# Changing a minibinder against a Mycolicibacterium CdiI immunity protein

The target is a CdiI immunity protein domain-containing protein from Mycolicibacterium.

Target sequence: MSEDSVSYAIQQFFGGNFHQDWDLEAENWQSVIDNYAVGKGPSRLHALAQDIDDLRQMHGEDELKVLMPRRAHAAYNPRPITYKEWLGLVADRLRGHAAAIEGGAAH

Starting binder, the first baseline: LTEKQIEYLLPKGRRDLAELRRAYGRLRRPEEVDREALEETERLLDEVERIFAQRPLSAAQIEAIKKLYFQAHRIAVPVQLDVDRALAAQ

In silico complex, binder last:
Amino acid sequence: MSEDSVSYAIQQFFGGNFHQDWDLEAENWQSVIDNYAVGKGPSRLHALAQDIDDLRQMHGEDELKVLMPRRAHAAYNPRPITYKEWLGLVADRLRGHAAAIEGGAAH
Amino acid sequence: LTEKQIEYLLPKGRRDLAELRRAYGRLRRPEEVDREALEETERLLDEVERIFAQRPLSAAQIEAIKKLYFQAHRIAVPVQLDVDRALAAQ
């Protein structure tokens, strides 16, 4: 496992939004995603969701337990669900925001 | 977010910025890192301190501090990543 397996975009997203004091900013991880999505275009939301899907598909849970805090700089611990499960939910929520924006634009 | 939580956050943010600036100062090629983003991080924390000095704070001032403080953190993250990468290459 190397630093190259965790993209810059993943590091910026989790380091910036799931930092050690994330819960002073938001009530739960869903709110972190909702706040992040404000003012974002659907293409950016889709790109991030794809990066997250790539990450969770490329690694097993034992790998994610190490790389998420150390390489992605995520201070959030998703227990009792796995990192793999949580990352899927995050990607799904990001895509939900993108779809809502696209549906409003009628294209 | 409360005034007491801001009182906790602000020294933390200043300490983190000081550490980042120290690491930045160790770079042999500082032009490889976005210095403007580093300066913006500091400007945002300065503004948080300016508002915080006007205690007791209104709800609007608390909301402004929340946005500024955590925006400063998010701006600093790519700078930290670039500094860490550049130092590792030295």

All structures described here, and all gains, losses and ties in binding, are computed rather than measured.

1. The binder's K66 rests against target E25, and its L81 against target Y8 and Q11, both from helix 3. How does a K66R, L81I variant bind compared with the baseline? Prediction: Far more weakly, so neither change is kept. No reliable bound arrangement emerges. Charge and hydrophobicity are preserved, which suggests that side-chain shape matters at one or both positions.

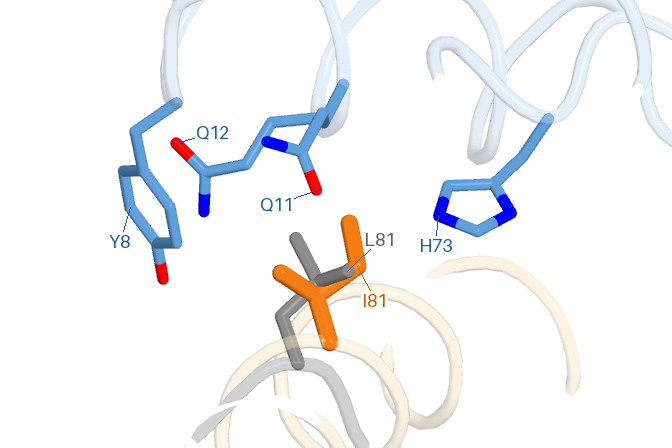
Binder change L81I, with the old side chain gray, the new one orange, and target Y8, Q11, Q12 and H73 blue. Here and below, any dashes link polar atoms that lie close in one sampled model; a bond that most other predictions lack is treated as absent in the text.

2. Binder L9, in helix 1, touches target D21 and L24, while binder F70, in helix 3, touches target H19 and E25. How would L9I with F70Y alter engagement? Prediction: Engagement weakens greatly, and the baseline stays. The binder cannot be placed with confidence. Isoleucine's branch near the backbone or tyrosine's added hydroxyl may disturb a close fit.

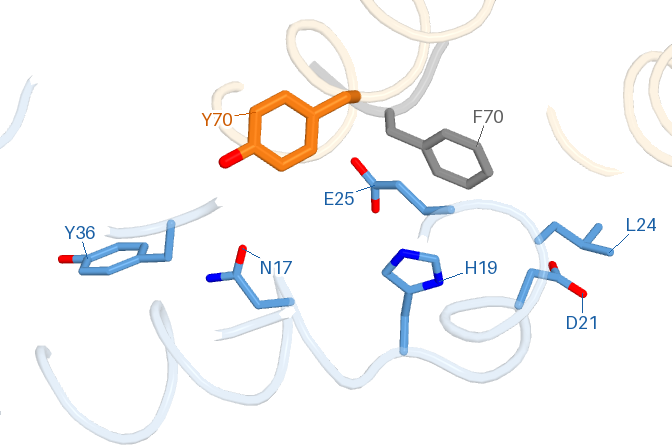
F70Y, overlaid on the earlier pose, near target H19, D21, L24 and E25.

3. In helix 3, binder H73 hydrogen-bonds to the backbone of target G15 and lies against G16 and H19, while binder P78 touches target Q12. True or false: H73F with P78G would favor binding? Prediction: True, and this variant becomes the baseline. F73 gives up the hydrogen bond but still covers target G16 and H19. The G78 backbone hydrogen-bonds to target Y8, and the binder's own Y8 now nestles against target D21. Proline lacks the amide hydrogen that helices use, so removing it may relieve strain, though neither change is tested alone.

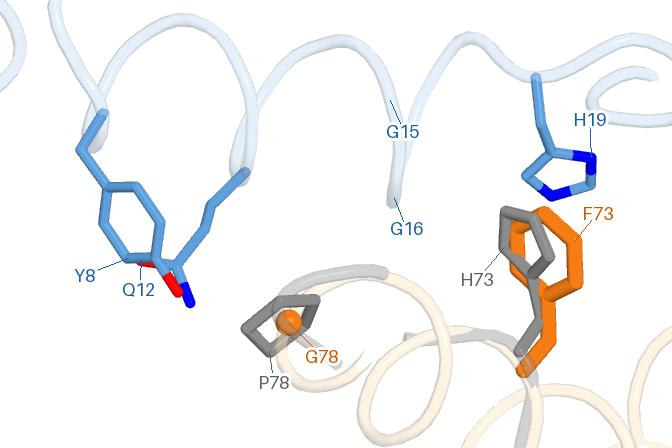
H73F and P78G beside target Y8, Q12, G15, G16 and H19.

4. Binder F70 now touches target H19, L24 and E25, and binder F73 meets target G16 and H19. If the binder carried F70L and F73I, would binding get stronger? Prediction: No, it would weaken sharply, and both changes are dropped. The complex becomes uncertain. Branched aliphatic groups may be poor replacements for flat rings around the target's histidine.

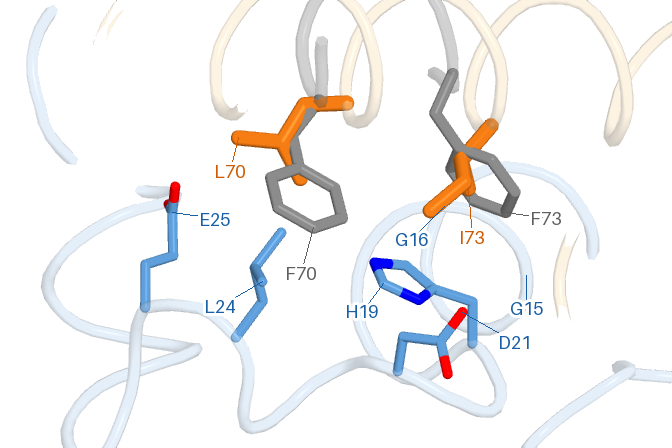
F70L and F73I beside target G16, H19, L24 and E25.

5. In helix 1, binder Y8 touches and hydrogen-bonds to target D21, and binder L9 contacts target D21 and L24. How does a Y8F, L9N variant compare with the baseline? Prediction: It binds much more weakly, with no dependable pose, and is set aside. Phenylalanine lacks the bonding hydroxyl and asparagine makes a hydrophobic contact polar, so either could be responsible.

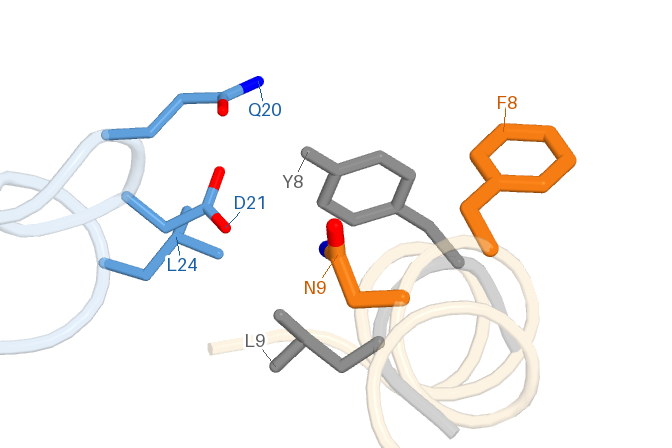
Y8F and L9N, overlaid on the earlier pose, near target Q20, D21 and L24.

6. Binder L9 sits against target D21 and L24, and binder L81 against target Y8, Q11 and Q12. What would L9F with L81Y do to engagement? Prediction: It weakens severely, so both leucines stay. The new contacts cannot be read reliably, but an aromatic ring may be too bulky for at least one site.

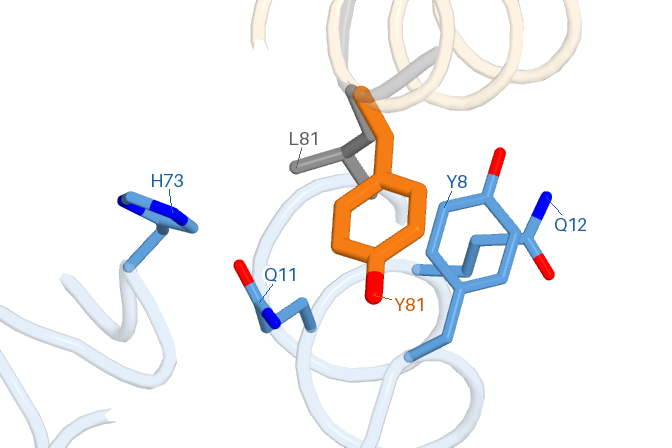
L81Y, overlaid on the earlier pose, near target Y8, Q11 and Q12.

7. Binder L1, in the opening loop, touches target L24, and binder K12, in helix 1, forms a salt bridge with target D21. True or false: L1Q with K12A would favor binding? Prediction: False; the pair strongly disfavors it and is discarded. No convincing complex appears. Alanine cannot pair with the aspartate's negative charge, a plausible cost, though losing the leucine may also contribute.

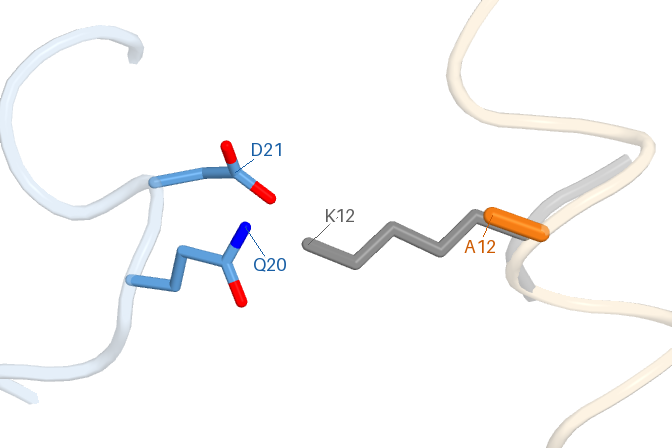
K12A, overlaid on the earlier pose, near target Q20 and D21.

8. Binder F73 covers target G16 and H19, and binder D82, further along helix 3, hydrogen-bonds to target Y8. With F73W and D82S, would binding get stronger? Prediction: No, it would weaken, and the baseline holds. W73 keeps the packing and adds a hydrogen bond to the target's G15 backbone. However, S82 makes no lasting contact, and binder R74 loses its hydrogen bond to the target's G16 backbone. These losses may outweigh the new bond.

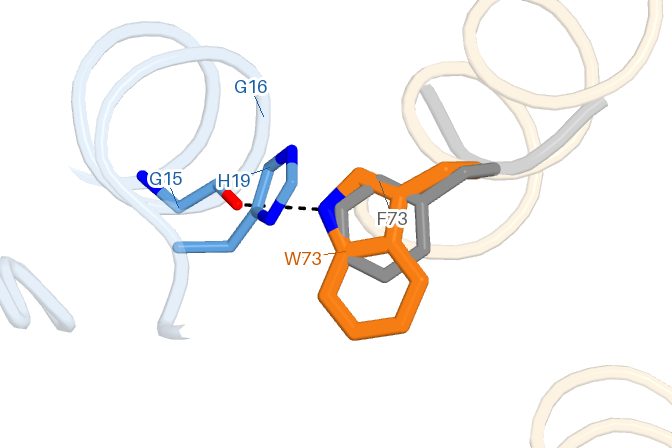
F73W beside target G15, G16 and H19.

9. Binder Q5, in helix 1, leans on target L24, and binder F70 on target H19, L24 and E25. How does a Q5N, F70Y variant bind relative to the baseline? Prediction: Far more weakly, and it is not adopted. Its placement is unresolved. F70Y also appears in step 2, which casts suspicion on the hydroxyl, but the shorter asparagine could also lose its reach to target L24.

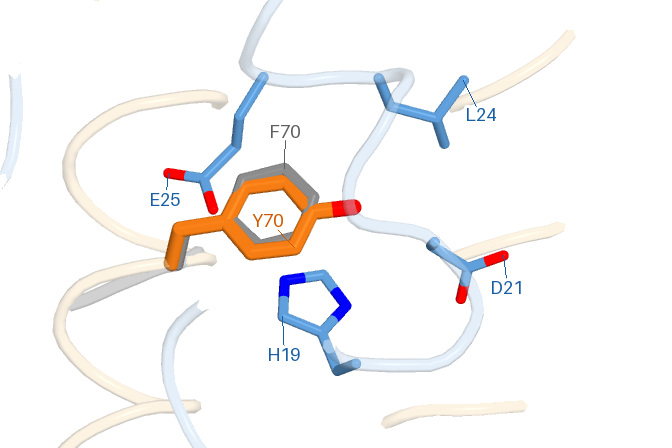
F70Y, overlaid on the earlier pose, near target H19, D21, L24 and E25.

10. Binder L9 touches target D21 and L24, and binder K12 pairs with that aspartate. In helix 3, binder R74 bridges to target E25 and both touches and hydrogen-bonds to G16, while binder V77 meets target G15. How would L9R, K12N, R74S and V77L affect engagement? Prediction: It falls steeply, and none is kept. No trustworthy pose remains. Removing the positive partners of target D21 and E25 is a likely contributor.

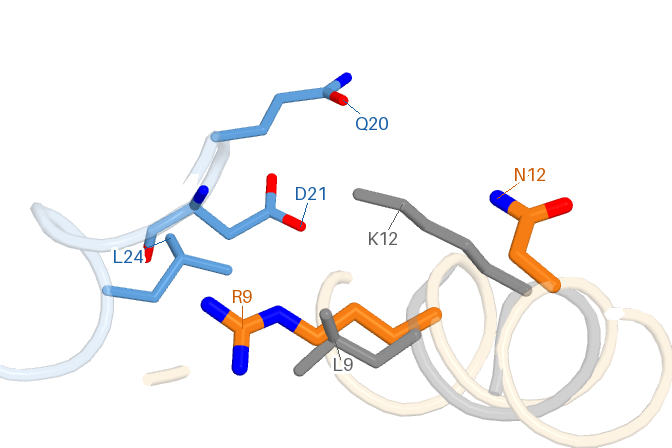
L9R and K12N, overlaid on the earlier pose, near target Q20, D21 and L24.

11. Binder D16 in helix 1, R35 in helix 2, and Q71 and Q80 in helix 3 make no persistent contact with the target. True or false: D16N, R35K, Q71G and Q80R together would favor binding? Prediction: True, and all four join the baseline. The new residues also lack stable contacts, although binder Y8 gains packing against target L24. The contacts do not clearly explain the gain. A more positive binder may suit the acidic patch around target D21 and E25.

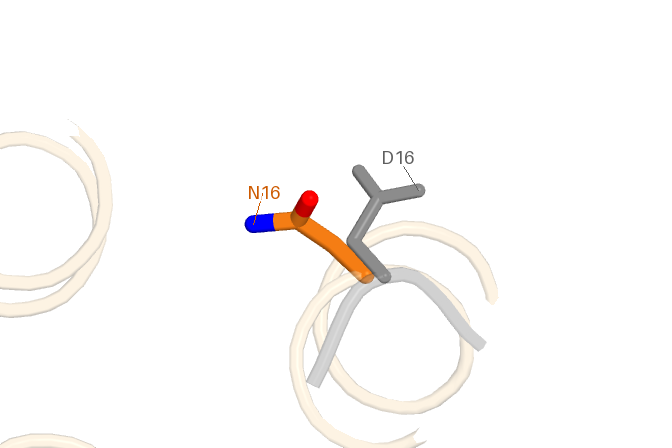
D16N, with no target residue close enough to be drawn.

12. Binder F52 in helix 2 and A64 in helix 3 have no regular target partner. Binder F73 covers target G16 and H19, and the binder's G78 backbone now hydrogen-bonds to target Q12. Would F52Y, A64R, F73H and G78R make binding stronger? Prediction: No, it stays about the same, and the baseline is retained. H73 keeps the packing and regains the bond to the target's G15 backbone, while R78 lies against target Q12. Binder D82 gains a hydrogen bond to target Y8, but binder K66 leaves target E25. These shifts may cancel, and the tie hints that step 3 owes more to losing proline than to gaining phenylalanine or glycine.

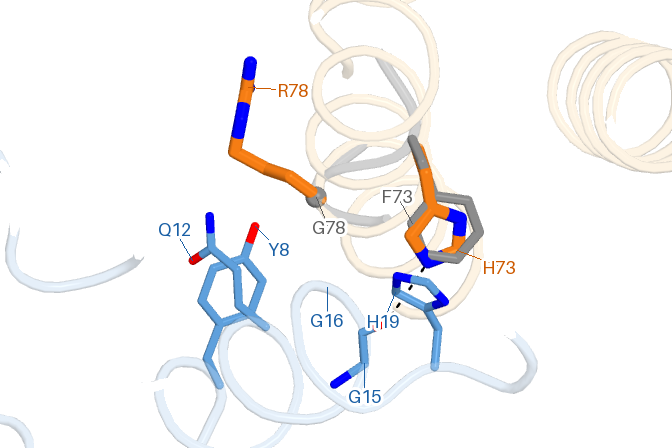
F73H and G78R beside target Y8, Q12, G15, G16 and H19.

13. Binder L9 contacts target D21 and L24. Binder R74 pairs with target E25, touches and hydrogen-bonds to G16, and bonds through its own backbone to Q12. How does an L9M, R74Q variant compare with the baseline? Prediction: It binds far more weakly and is rejected. Its bound position is unclear. Neutral glutamine cannot preserve the salt bridge, and flexible methionine may fit less snugly than leucine.

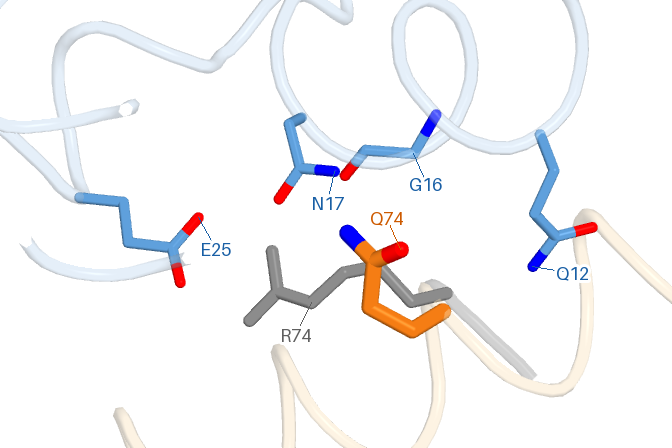
R74Q, overlaid on the earlier pose, near target Q12, G16, N17 and E25.

14. Binder K12 pairs with target D21, binder F70 and F73 flank target H19, and binder D82 only grazes target Y8. How would K12A, F70L, F73E and D82T alter engagement? Prediction: It weakens drastically, leaving the baseline in place. No clear pose is found. Losing a salt bridge and both rings, while adding a carboxylate near an acidic surface, offers several possible causes.

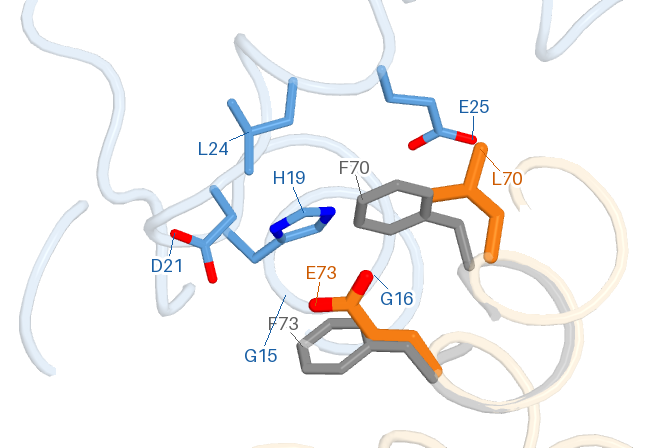
F70L and F73E, overlaid on the earlier pose, near target G16, H19, D21 and E25.

15. Binder L1 and D82 just brush target L24 and Y8, respectively. Binder F70 meets target H19 and E25, and binder L81 meets target Y8, Q11 and Q12. True or false: L1M, F70L, L81S and D82E would favor binding? Prediction: False; they heavily disfavor it and are dropped. The interface cannot be modelled reliably. The smaller side chains at binder positions 70 and 81 probably sacrifice useful packing.

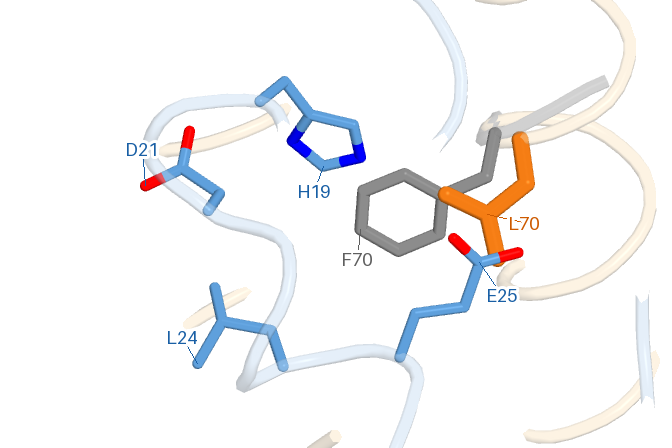
F70L, overlaid on the earlier pose, near target H19, D21, L24 and E25.

16. Binder Y8 hydrogen-bonds to target D21 and touches L24, binder F70 and F73 surround target H19, and the binder's G78 backbone bonds to target Q12. If the binder carried Y8E, F70R, F73H and G78R, would binding strengthen? Prediction: No, it would be much weaker, with no settled pose, so the baseline stands. F73H and G78R are tolerated in step 12, pointing toward Y8E, which may repel target D21, or F70R, which removes a ring.

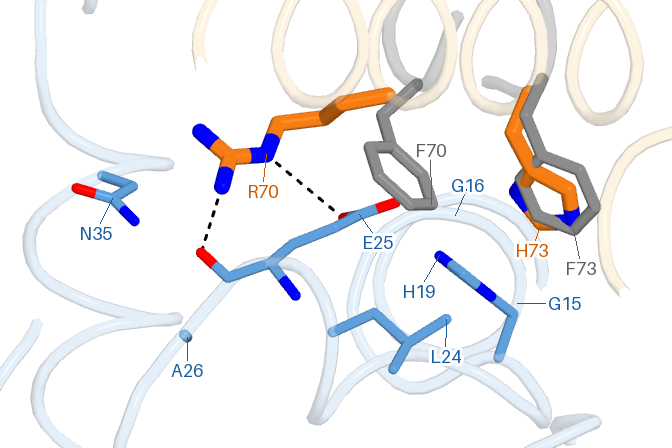
F70R and F73H beside target G15, G16, H19, L24 and E25.

17. Along helix 3, binder F70 touches target H19 and E25; V77 touches target Q12, G15 and G16; L81 touches target Y8, Q11 and Q12; and R85 skims target Y8. How does an F70A, V77Y, L81F, R85Q variant bind compared with the baseline? Prediction: Far more weakly, and it is not kept. Its geometry is uncertain. Alanine may leave a gap, while tyrosine may crowd the target's glycines.

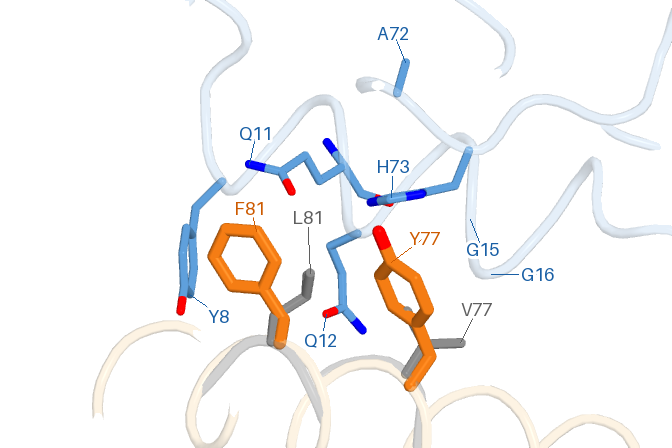
V77Y and L81F, overlaid on the earlier pose, near target Y8, Q11, Q12, G15 and G16.

18. Binder Q5 touches target L24, binder F70 and F73 flank target H19, and binder R74 engages target Q12, G16 and E25. What would Q5F, F70H, F73L and R74K do to engagement? Prediction: It weakens greatly, and the baseline remains. No credible arrangement results. Altered packing around target H19 may be responsible, and lysine keeps arginine's charge without its reach or hydrogen-bonding geometry.

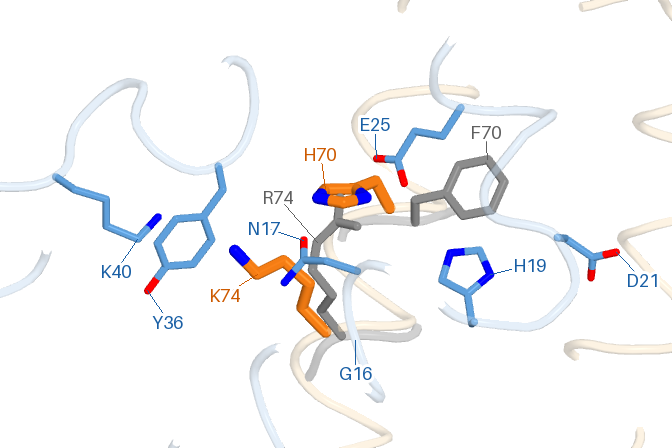
F70H and R74K, overlaid on the earlier pose, near target G16, N17, H19 and E25.

19. Binder Q5 and Y8 rest on target L24, binder Y8 and K12 bond to target D21, and binder F70 meets target H19 and E25. True or false: Q5E, Y8L, K12I and F70W would favor binding? Prediction: False; they strongly disfavor it and are discarded. The binder's location is again doubtful. Taking away the polar partners of target D21 while adding negative charge nearby is probably costly, and tryptophan may be too large.

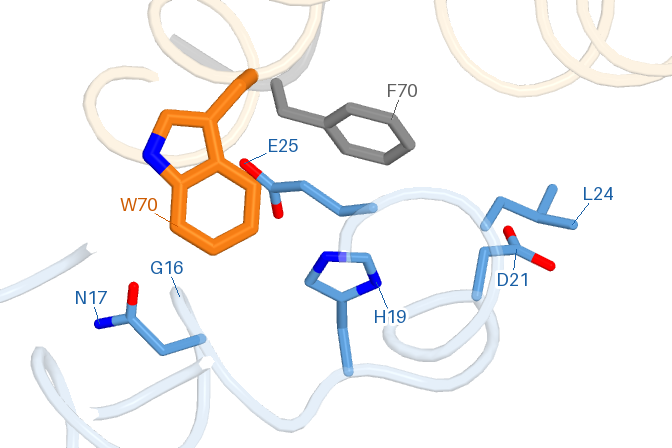
F70W, overlaid on the earlier pose, near target H19, D21, L24 and E25.

The best design is the baseline from step 11, carrying D16N, R35K, Q71G, H73F, P78G and Q80R. It is predicted to bind far better than the starting binder, with a confidently modelled interface.

Final binder: LTEKQIEYLLPKGRRNLAELRRAYGRLRRPEEVDKEALEETERLLDEVERIFAQRPLSAAQIEAIKKLYFGAFRIAVGVRLDVDRALAAQ

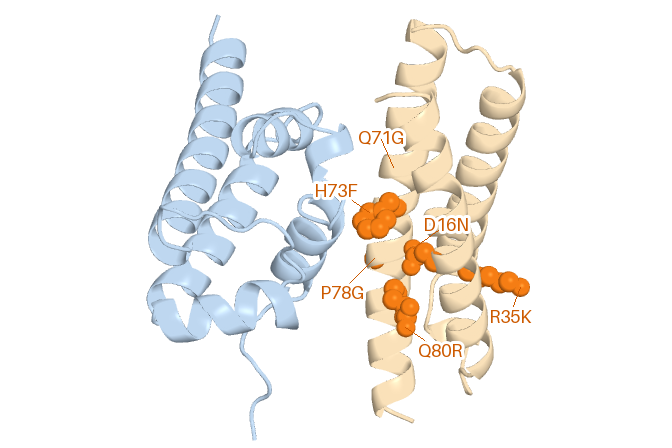
The final complex, with the target pale blue, the binder pale orange, and side chains that differ from the start as orange spheres.

The predictions favor a binder that meets this target with helices 1 and 3. Because every step combines changes, the preferences at single positions are inferences. On helix 1, they favor the hydroxyl of Y8 and the positive charge of K12 facing target D21, with Q5 and L9 against target L24. On helix 3, they favor phenylalanine at 70 beside target H19, arginine at 74 for target E25 and the G16 backbone, compact valine at 77 over the target's glycines, and leucine at 81 against target Y8, Q11 and Q12.

Binder positions 73 and 78 appear more forgiving, accepting phenylalanine with glycine or histidine with arginine. The predictions favor avoiding proline at 78, keeping the salt bridges to the target's acidic residues, and leaving binder L9, F70 and L81 alone, since even conservative replacements there accompany large predicted losses in binding.